Biochemist: The target is an AcrR family transcriptional regulator from Micrococcales, and the site is a mostly helical surface. The target's sequence is: MATAEKRPRADAVRNFERLLGTAREQFEARGAEMVFEDVARAAGLGKGTLYRHFPTRDHLLAALLSSTFDGLAGEADRLLSTRSHLEAYVAWLGEFDRMPAPYRGLRAVLMESLGDDASALAVACEPLKRSFAAIVAAVQREGLVRGGIDPDELMTVVAALPDQLRRRSPRHPWLDVVIDGTLTDAGRQARRT

The starting design is a minibinder of 63 residues: MDDGNFLIELILSLKRGDFRKAARILQELIDDIEDDEEADEETREIAARAKRLLRRVRRRIAA

Folding the sequences together gives this model.
């Protein structure tokens, strides 16, 4: 057994990061038109190396979205600890809506695949879904958001708002219409300053 | 799940809340780097990042 010269997991980390960085650049430039197998060539690595790190396209997409979704989940936790629950609810939906343009299209696709809990994409979304569900539960307990609002469905609706209606606005002009529709009379009263 | 797969499996384990699996993956990475006395600074920084994450993961296990 000749293990003294093994090139171990540090090489894999560097290759993984190179593939992911290359994929991120291509995704930001091409969006949904990014070609999975071209990522290896663009990173100067073989297709075998790509498949070893990312067995499927969904694994690559899960990795690409992971830091953005973790950021939103962490923001939910911070808002719950520093703001009224209604403020946290409105602010978080604003941050979710402001997701960068290449990621907004993929965001909608991820939200529409709610029924496959085992996929890499579904797993990548779980902390995000859990964190927002905590916000929704909090505002519903206070009687400020309608009891029939499902947090996953609400995220799906916001993610599906047509980008062509956004124009150049960082905040979708229909977002507040959606938010207002989820509020009770008490919620609308509390939102007024 | 071999030398290439362990990183995506680390990410997915963290998302699933399987912190014991995540900790095993991180420990193996750290041990592998620390067994290499000729590791350069970039490689040692990978181990440092892994150690910071492992500390956070272990706190989740203990909770």
């Amino acid at each position: 057994m000749a293990t003294a010269e093994k090139r171990p997991r540090a090489d894999a980390v560097r290759n993984f990061e190179r593939l992911l960085g290359t994929a991120r650049e291509q995704f930001e430039a091409r969006g949904a038109e990014m070609v999975f197998e071209d990522v290896a060539r663009a990173a100067g690595l073989g297709k075998g190396t790509l498949y070893r790190h990312f067995p499927t396209r969904d694994h690559l997409l899960a990795a690409l979205l992971s830091s953005t979704f973790d950021g939103l989940a962490g923001e939910a936790d911070r808002l719950l600890s520093t703001r009224s629950h209604l403020e946290a609810y409105v602010a978080w939906l604003g941050e979710f809506d402001r997701m960068p343009a290449p990621y907004r299209g993929l965001r909608a696709v991820l939200m529409e695949s709610l029924g496959d809990d085992a996929s890499a994409l579904a797993v990548a979304c779980e902390p995000l879904k859990r964190s927002f569900a905590a916000i929704v539960a909090a505002v519903q307990r206070e009687g400020l958001v309608r009891g029939g609002i499902d947090p996953d469905e609400l995220m799906t609706v916001v993610a599906a708002l047509p980008d062509q209606l956004r124009r150049r606005s960082p905040r979708h002009p229909w977002l507040d219409v959606v938010i207002d529709g989820t509020l009770t009379d008490a919620g609308r009263q509390a939102r007024r300053t | 799940m071999d030398d290439g797969n362990f990183l995506i499996e680390l990410i997915l384990s963290l998302k699933r809340g399987d912190f014991r699996k995540a900790a095993r993956i991180l420990q193996e990475l750290i041990d592998d780097i620390e067994d290499d006395e000729e590791a350069d600074e970039e490689t040692r920084e990978i181990a440092a990042r892994a150690k910071r994450l492992l500390r956070r993961v272990r706190r989740r296990i203990a909770a």

How do they meet?

Structural biologist: The binder's first helix lies against target residues including Phe16, Phe54, His59 and Val123. Its second and third helices meet the target's N-terminal stretch, from Pro8 to Glu17. Every structure and binding outcome here is computed rather than measured. Each round changes the best design so far, the incumbent.

Biochemist: The first change is D32W. In the binder's second helix, Asp32 rests against the target's Pro8 and Arg9 and hydrogen-bonds to the Arg9 backbone. Is this bad news for predicted binding?

Structural biologist: Yes, it's bad news, and Asp32 stays. The variant cannot be placed reliably on the target. Tryptophan cannot accept that hydrogen bond as a carboxylate can, and it may also be too bulky.

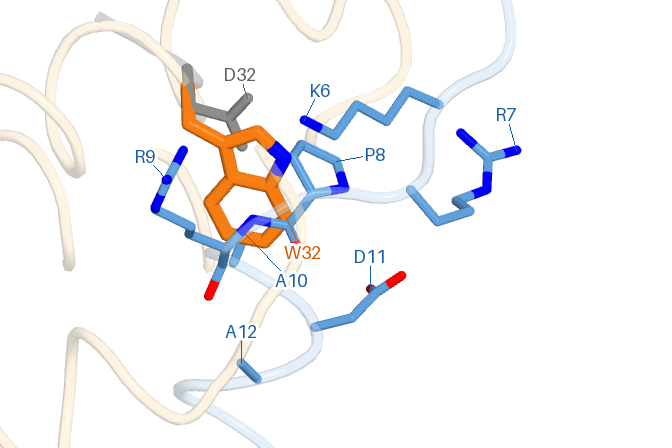
D32W overlaid on the earlier pose near target Pro8 and Arg9, with the old side chain gray, the new one orange and target residues blue. Each close-up shows one of several predicted models, with close polar atoms joined by dashes; the text follows the consensus of the predictions, so the two can differ.

Biochemist: Leu29, in the same helix, packs against the target's Arg9 and Val13. Is the L29E variant expected to bind worse?

Structural biologist: Yes, worse, and no dependable binding arrangement emerges. Glutamate probably pays a price for bringing a charge against the target's nonpolar Val13, even with Arg9 nearby.

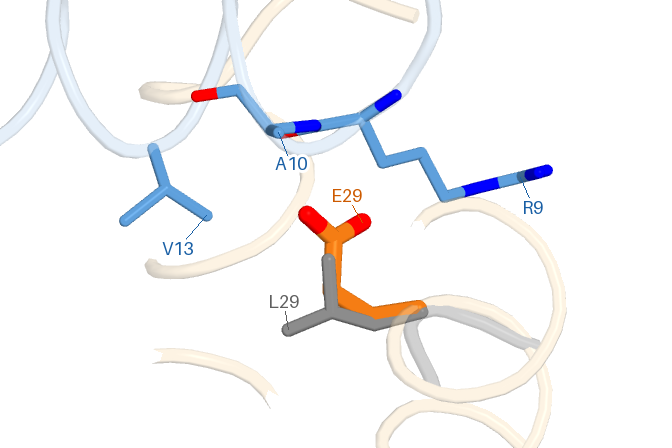
L29E overlaid on the earlier pose beside target Arg9, Ala10 and Val13.

Biochemist: L29G replaces that same leucine, still against target Arg9 and Val13. Is predicted binding weaker or stronger?

Structural biologist: Weaker, again with uncertain placement, so Leu29 stays. Glycine has no side chain and tends to loosen helices. Both substitutions suggest that this position needs nonpolar bulk.

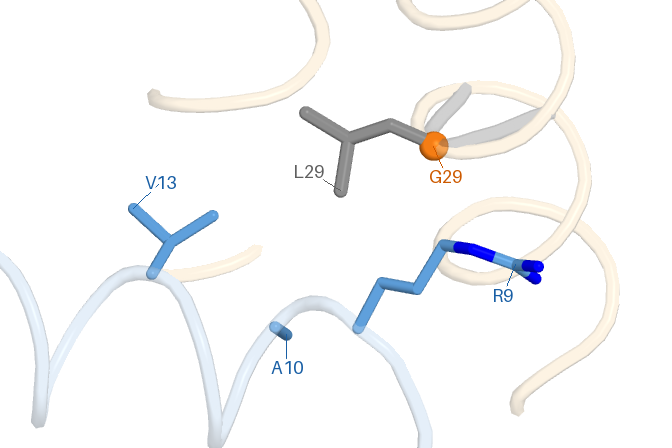
L29G superimposed on the earlier pose, with target Arg9, Ala10 and Val13.

Biochemist: Lys15, in the binder's first helix, hydrogen-bonds to target Ser66, forms a salt bridge with Asp70 and lies against Val123 and Pro127. Is K15E bad news for modelled binding?

Structural biologist: Yes, it is, and the starting design remains the incumbent. The variant finds no convincing position. The likely reason is that reversing the charge turns attraction to the target's Asp70 into repulsion.

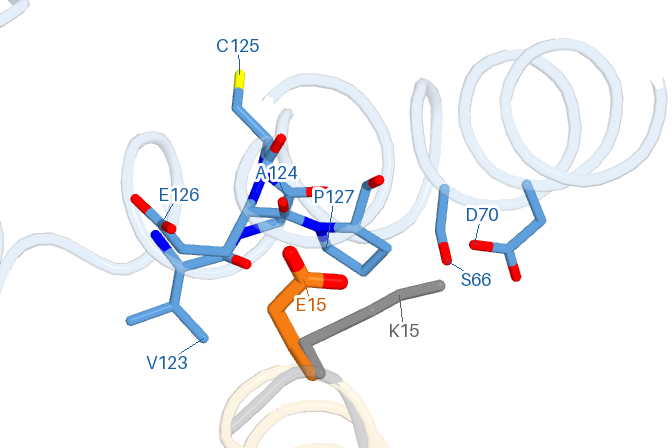
K15E overlaid on the earlier pose among target Ser66, Asp70, Val123 and Pro127.

Biochemist: Ile8, also in the first helix, touches the target's Phe54 and His59. Is the I8M variant predicted to bind worse?

Structural biologist: No, better, and it becomes the incumbent. Met8 touches the same residues, while a backbone hydrogen bond between binder Asn5 and target Arg52 disappears. The contacts alone don't explain the gain, though flexible, unbranched methionine may fit the rings more closely.

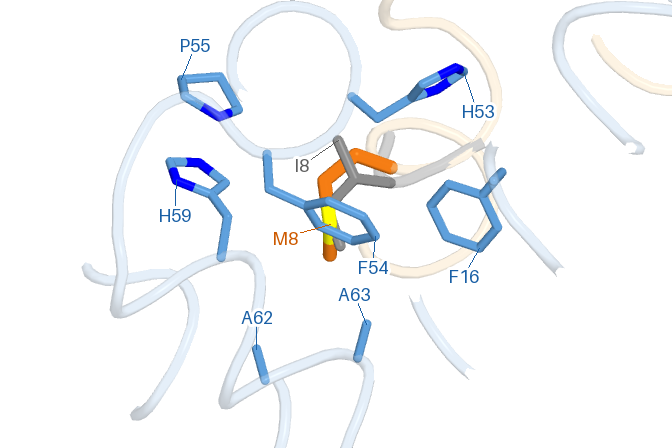
I8M beside target Phe16, Phe54 and His59.

Biochemist: One helical turn along, Ile11 contacts the target's Phe16. Weaker or stronger in the prediction: the binder with I11F?

Structural biologist: Stronger, so Phe11 joins Met8 in the incumbent. The ring trades the target's Phe16 for Ala62, Ala63, Ser66 and Ala124. Those small side chains plausibly leave a hollow that phenylalanine fills better. Binder Leu7 also gains contact with target Ala12.

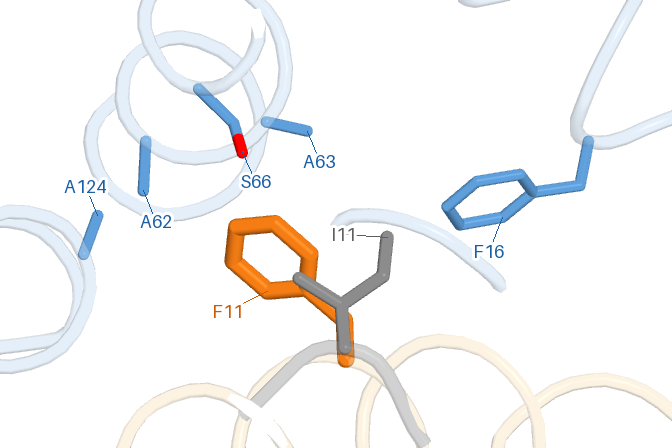
I11F among target Phe16, Ala62, Ala63, Ser66 and Ala124.

Biochemist: With Phe11 present, M8I restores isoleucine where methionine meets target Phe54 and His59. Is that bad news for computed binding?

Structural biologist: Yes, very bad news, and Met8 stays. Isoleucine keeps the same partners, so the difference may lie in shape. Methionine is preferred with or without Phe11.

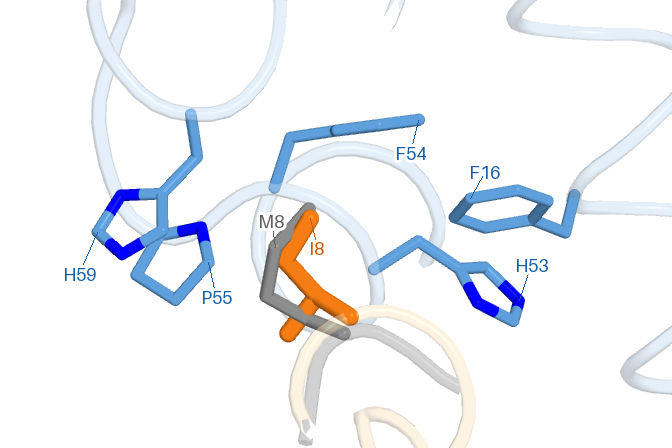
M8I next to target Phe16, Phe54 and His59.

Biochemist: Ile46, in the binder's third helix, now sits against target Ala10, Val13 and Arg14. Is the I46V variant expected to bind worse?

Structural biologist: Yes, worse, so Ile46 is kept. Valine holds on to only the target's Val13. Being a carbon smaller, it apparently cannot span the patch.

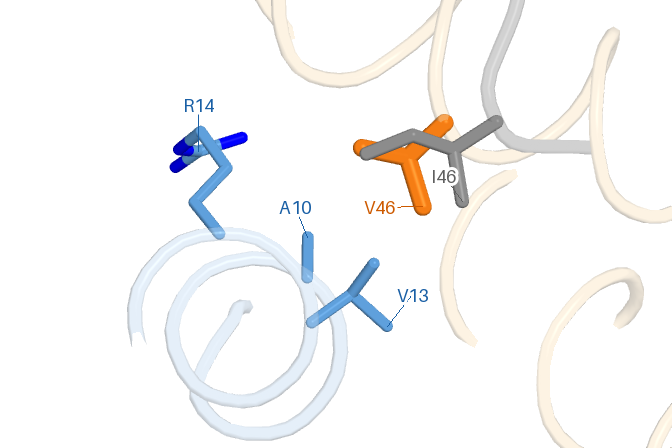
I46V facing target Ala10, Val13 and Arg14.

Biochemist: K15I/R16Q changes neighbours in the first helix. Lys15 has its polar links to target Ser66 and Asp70 and lies along Val123, Ala124 and Pro127. Binder Arg16 also touches Val123. Is predicted binding weaker or stronger?

Structural biologist: Much weaker, with no trustworthy placement, and the incumbent stands. Isoleucine can make neither of lysine's polar links, which is a plausible cause, but this round cannot separate the two changes.

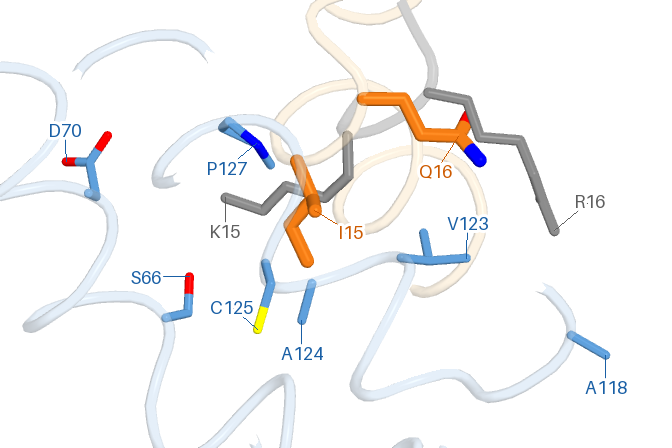
K15I/R16Q near target Ser66, Asp70, Val123 and Pro127.

Biochemist: Met1, in the binder's opening loop, only grazes target Arg9. Is M1I bad news for predicted binding?

Structural biologist: No, neither good nor bad, and Met1 stays. Isoleucine makes no lasting contact with the target, so this end probably contributes little.

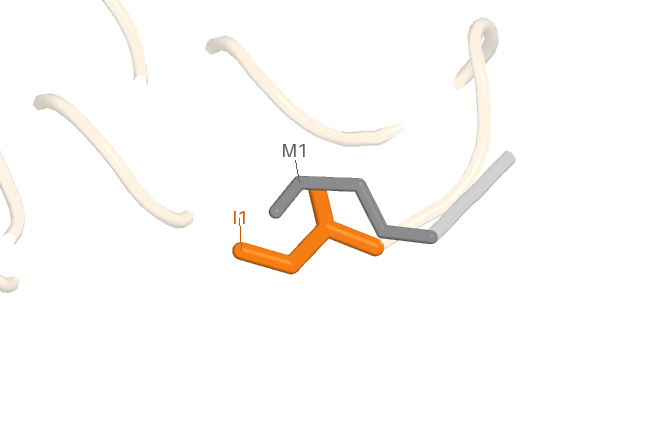
M1I, with no target residue close enough to be drawn.

Biochemist: R16H alters only the binder arginine that leans on target Val123. Is this variant modelled to bind worse?

Structural biologist: Yes, worse, so Arg16 remains. Histidine still touches Val123, and binder Asp3 gains a salt bridge with target Arg52, but binder Gly4 loses its backbone hydrogen bond to target His53. The shorter side chain may seat the first helix differently.

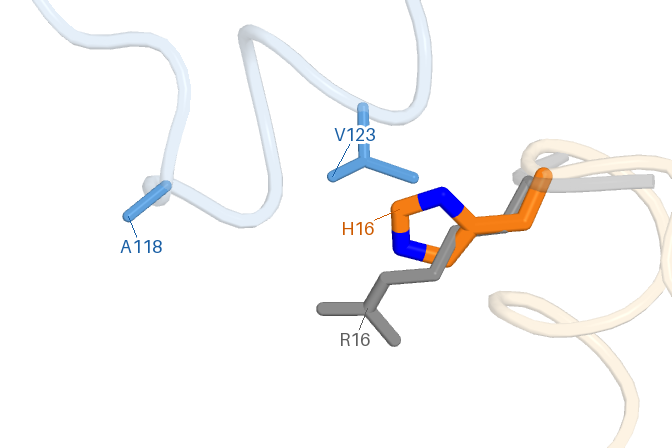
R16H beside target Ala118 and Val123.

Biochemist: Asp3, in the binder's opening loop, just brushes target Arg9 and Ala12. Weaker or stronger, by prediction: the binder with D3F?

Structural biologist: Far weaker, and the complex is no longer well defined, so Asp3 stays. Such faint contacts don't explain the drop. Perhaps a negative charge suits the nearby target arginines, or stabilizes the start of the binder's first helix.

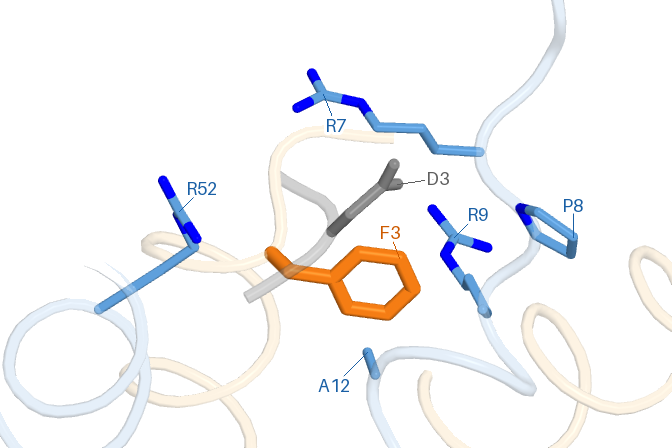
D3F overlaid on the earlier pose near target Arg7, Arg9, Ala12 and Arg52.

Biochemist: Next is N5G/T43D. Asn5, in the first helix, now hardly reaches target Arg52, while Thr43, in the third, hydrogen-bonds to target Arg14. Is the pair bad news for computed binding?

Structural biologist: No, it's good news, and both enter the incumbent. Gly5 still only skims Arg52, whereas Asp43 forms a salt bridge with Arg14 and rests on target Ala10. The charge pairing is a reasonable explanation, although neither change is tested alone.

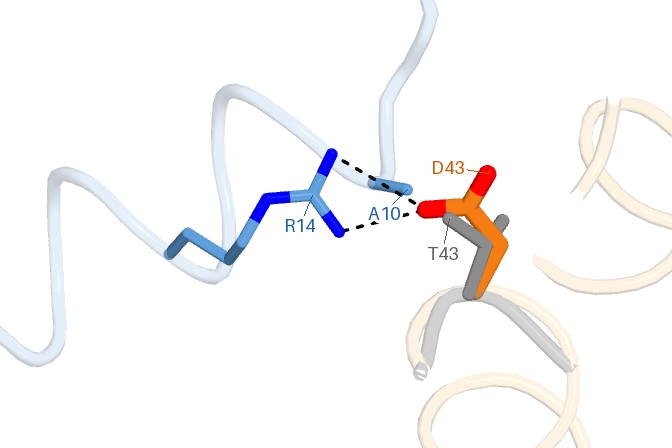
T43D with target Ala10 and Arg14.

Biochemist: M1D/D43Q replaces binder Met1, now grazing target Arg52, and the aspartate that meets target Ala10 and Arg14. Is this variant expected to bind worse?

Structural biologist: Yes, worse, and neither change is kept. Asp1 has no stable target contact. Gln43 still touches Ala10 but loses the salt bridge, while binder Glu42 pairs with Arg14 instead. That may be a poorer substitute, though an effect of Asp1 cannot be excluded.

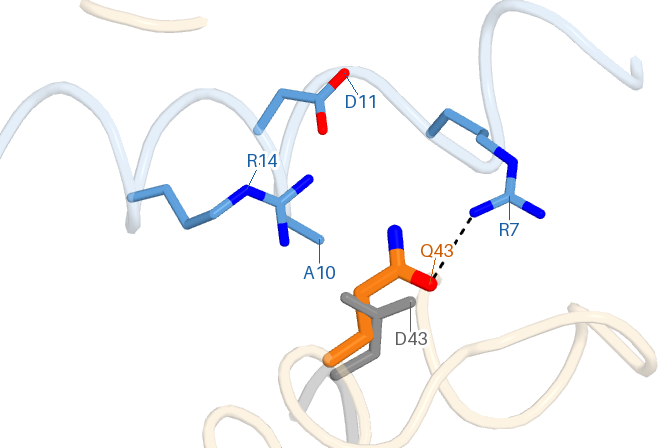
D43Q near target Arg7, Ala10, Asp11 and Arg14.

Biochemist: Binder Asp3 lightly touches target Ala12, and binder Arg16 rests on target Val123. With D3Q/R16W, is predicted binding weaker or stronger?

Structural biologist: Much weaker, so the incumbent holds. Gln3 makes no persistent contact, while Trp16 touches target Val123 and Glu126. Binder Asp32 and Glu38 gain salt bridges to target Arg9 and Lys6, respectively, and binder Asp36 meets target Arg7. However, binder Gly4 loses its bond to target His53, and binder Asp43 leaves target Ala10. The binder may be shifting into a poorer fit despite the new contacts, and either change could be responsible.

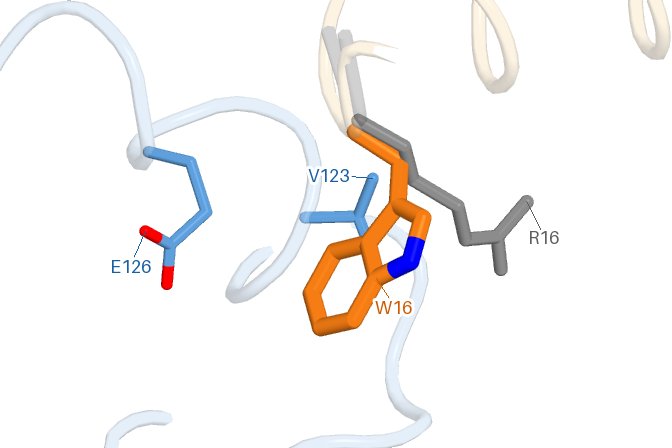
R16W beside target Val123 and Glu126.

Biochemist: Glu28, in the binder's second helix, forms a salt bridge with target Arg9. Is E28D bad news for modelled binding?

Structural biologist: No, neither good nor bad, and Glu28 stays. The shorter aspartate scarcely reaches Arg9, which suggests that this salt bridge adds little.

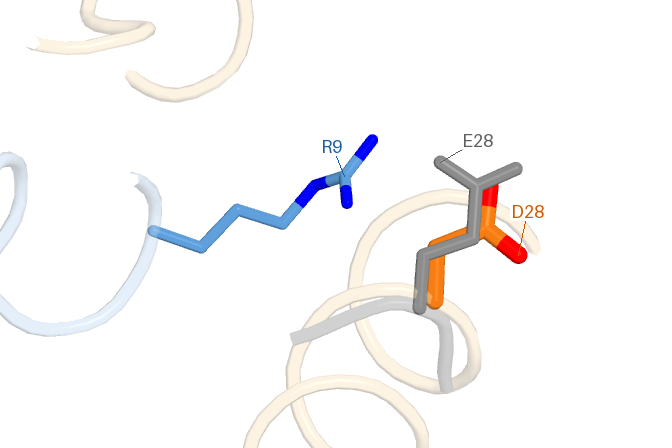
E28D next to target Arg9.

Biochemist: Which design comes out best overall?

Structural biologist: The one carrying N5G/I8M/I11F/T43D. It is predicted to bind far better than the starting design, and its interface is modelled with confidence. Its sequence is: MDDGGFLMELFLSLKRGDFRKAARILQELIDDIEDDEEADEEDREIAARAKRLLRRVRRRIAA

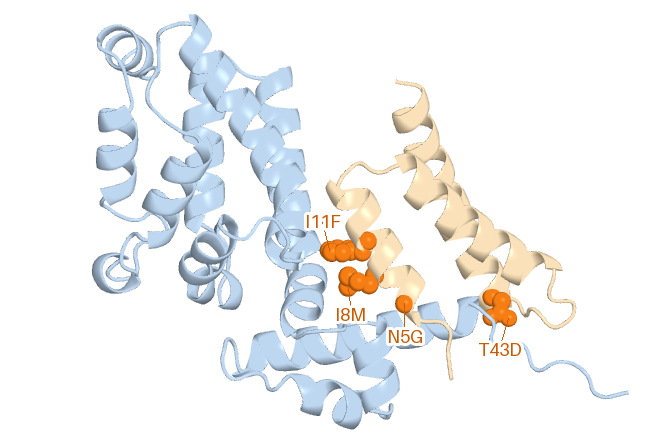
The whole final complex, with the target pale blue, the binder pale orange and the side chains that differ from the start as orange spheres.

Biochemist: What does this target want from a binder?

Structural biologist: On the first helix, the predictions favor flexible Met8 against the target's Phe54 and His59, and aromatic Phe11 among its Ala62, Ala63, Ser66 and Ala124. They also favor long, positive side chains further along: Lys15 reaching target Ser66 and Asp70, and Arg16 over target Val123.

On the other helices, they favor sizeable nonpolar side chains, Leu29 and Ile46, around target Val13, and Asp32 at the backbone of target Arg9. Asp43 opposite target Arg14 appears useful too, although that evidence comes from paired changes.

They argue against isoleucine at binder position 8, a negative charge at 15 or 29, smaller residues at 29 or 46, histidine at 16, and bulky aromatics in place of Asp3 or Asp32. Positions 1 and 28 tolerate the conservative changes tried. New contacts alone are a poor guide, since predicted binding seems to depend more on how well each side chain's shape and charge suit its patch.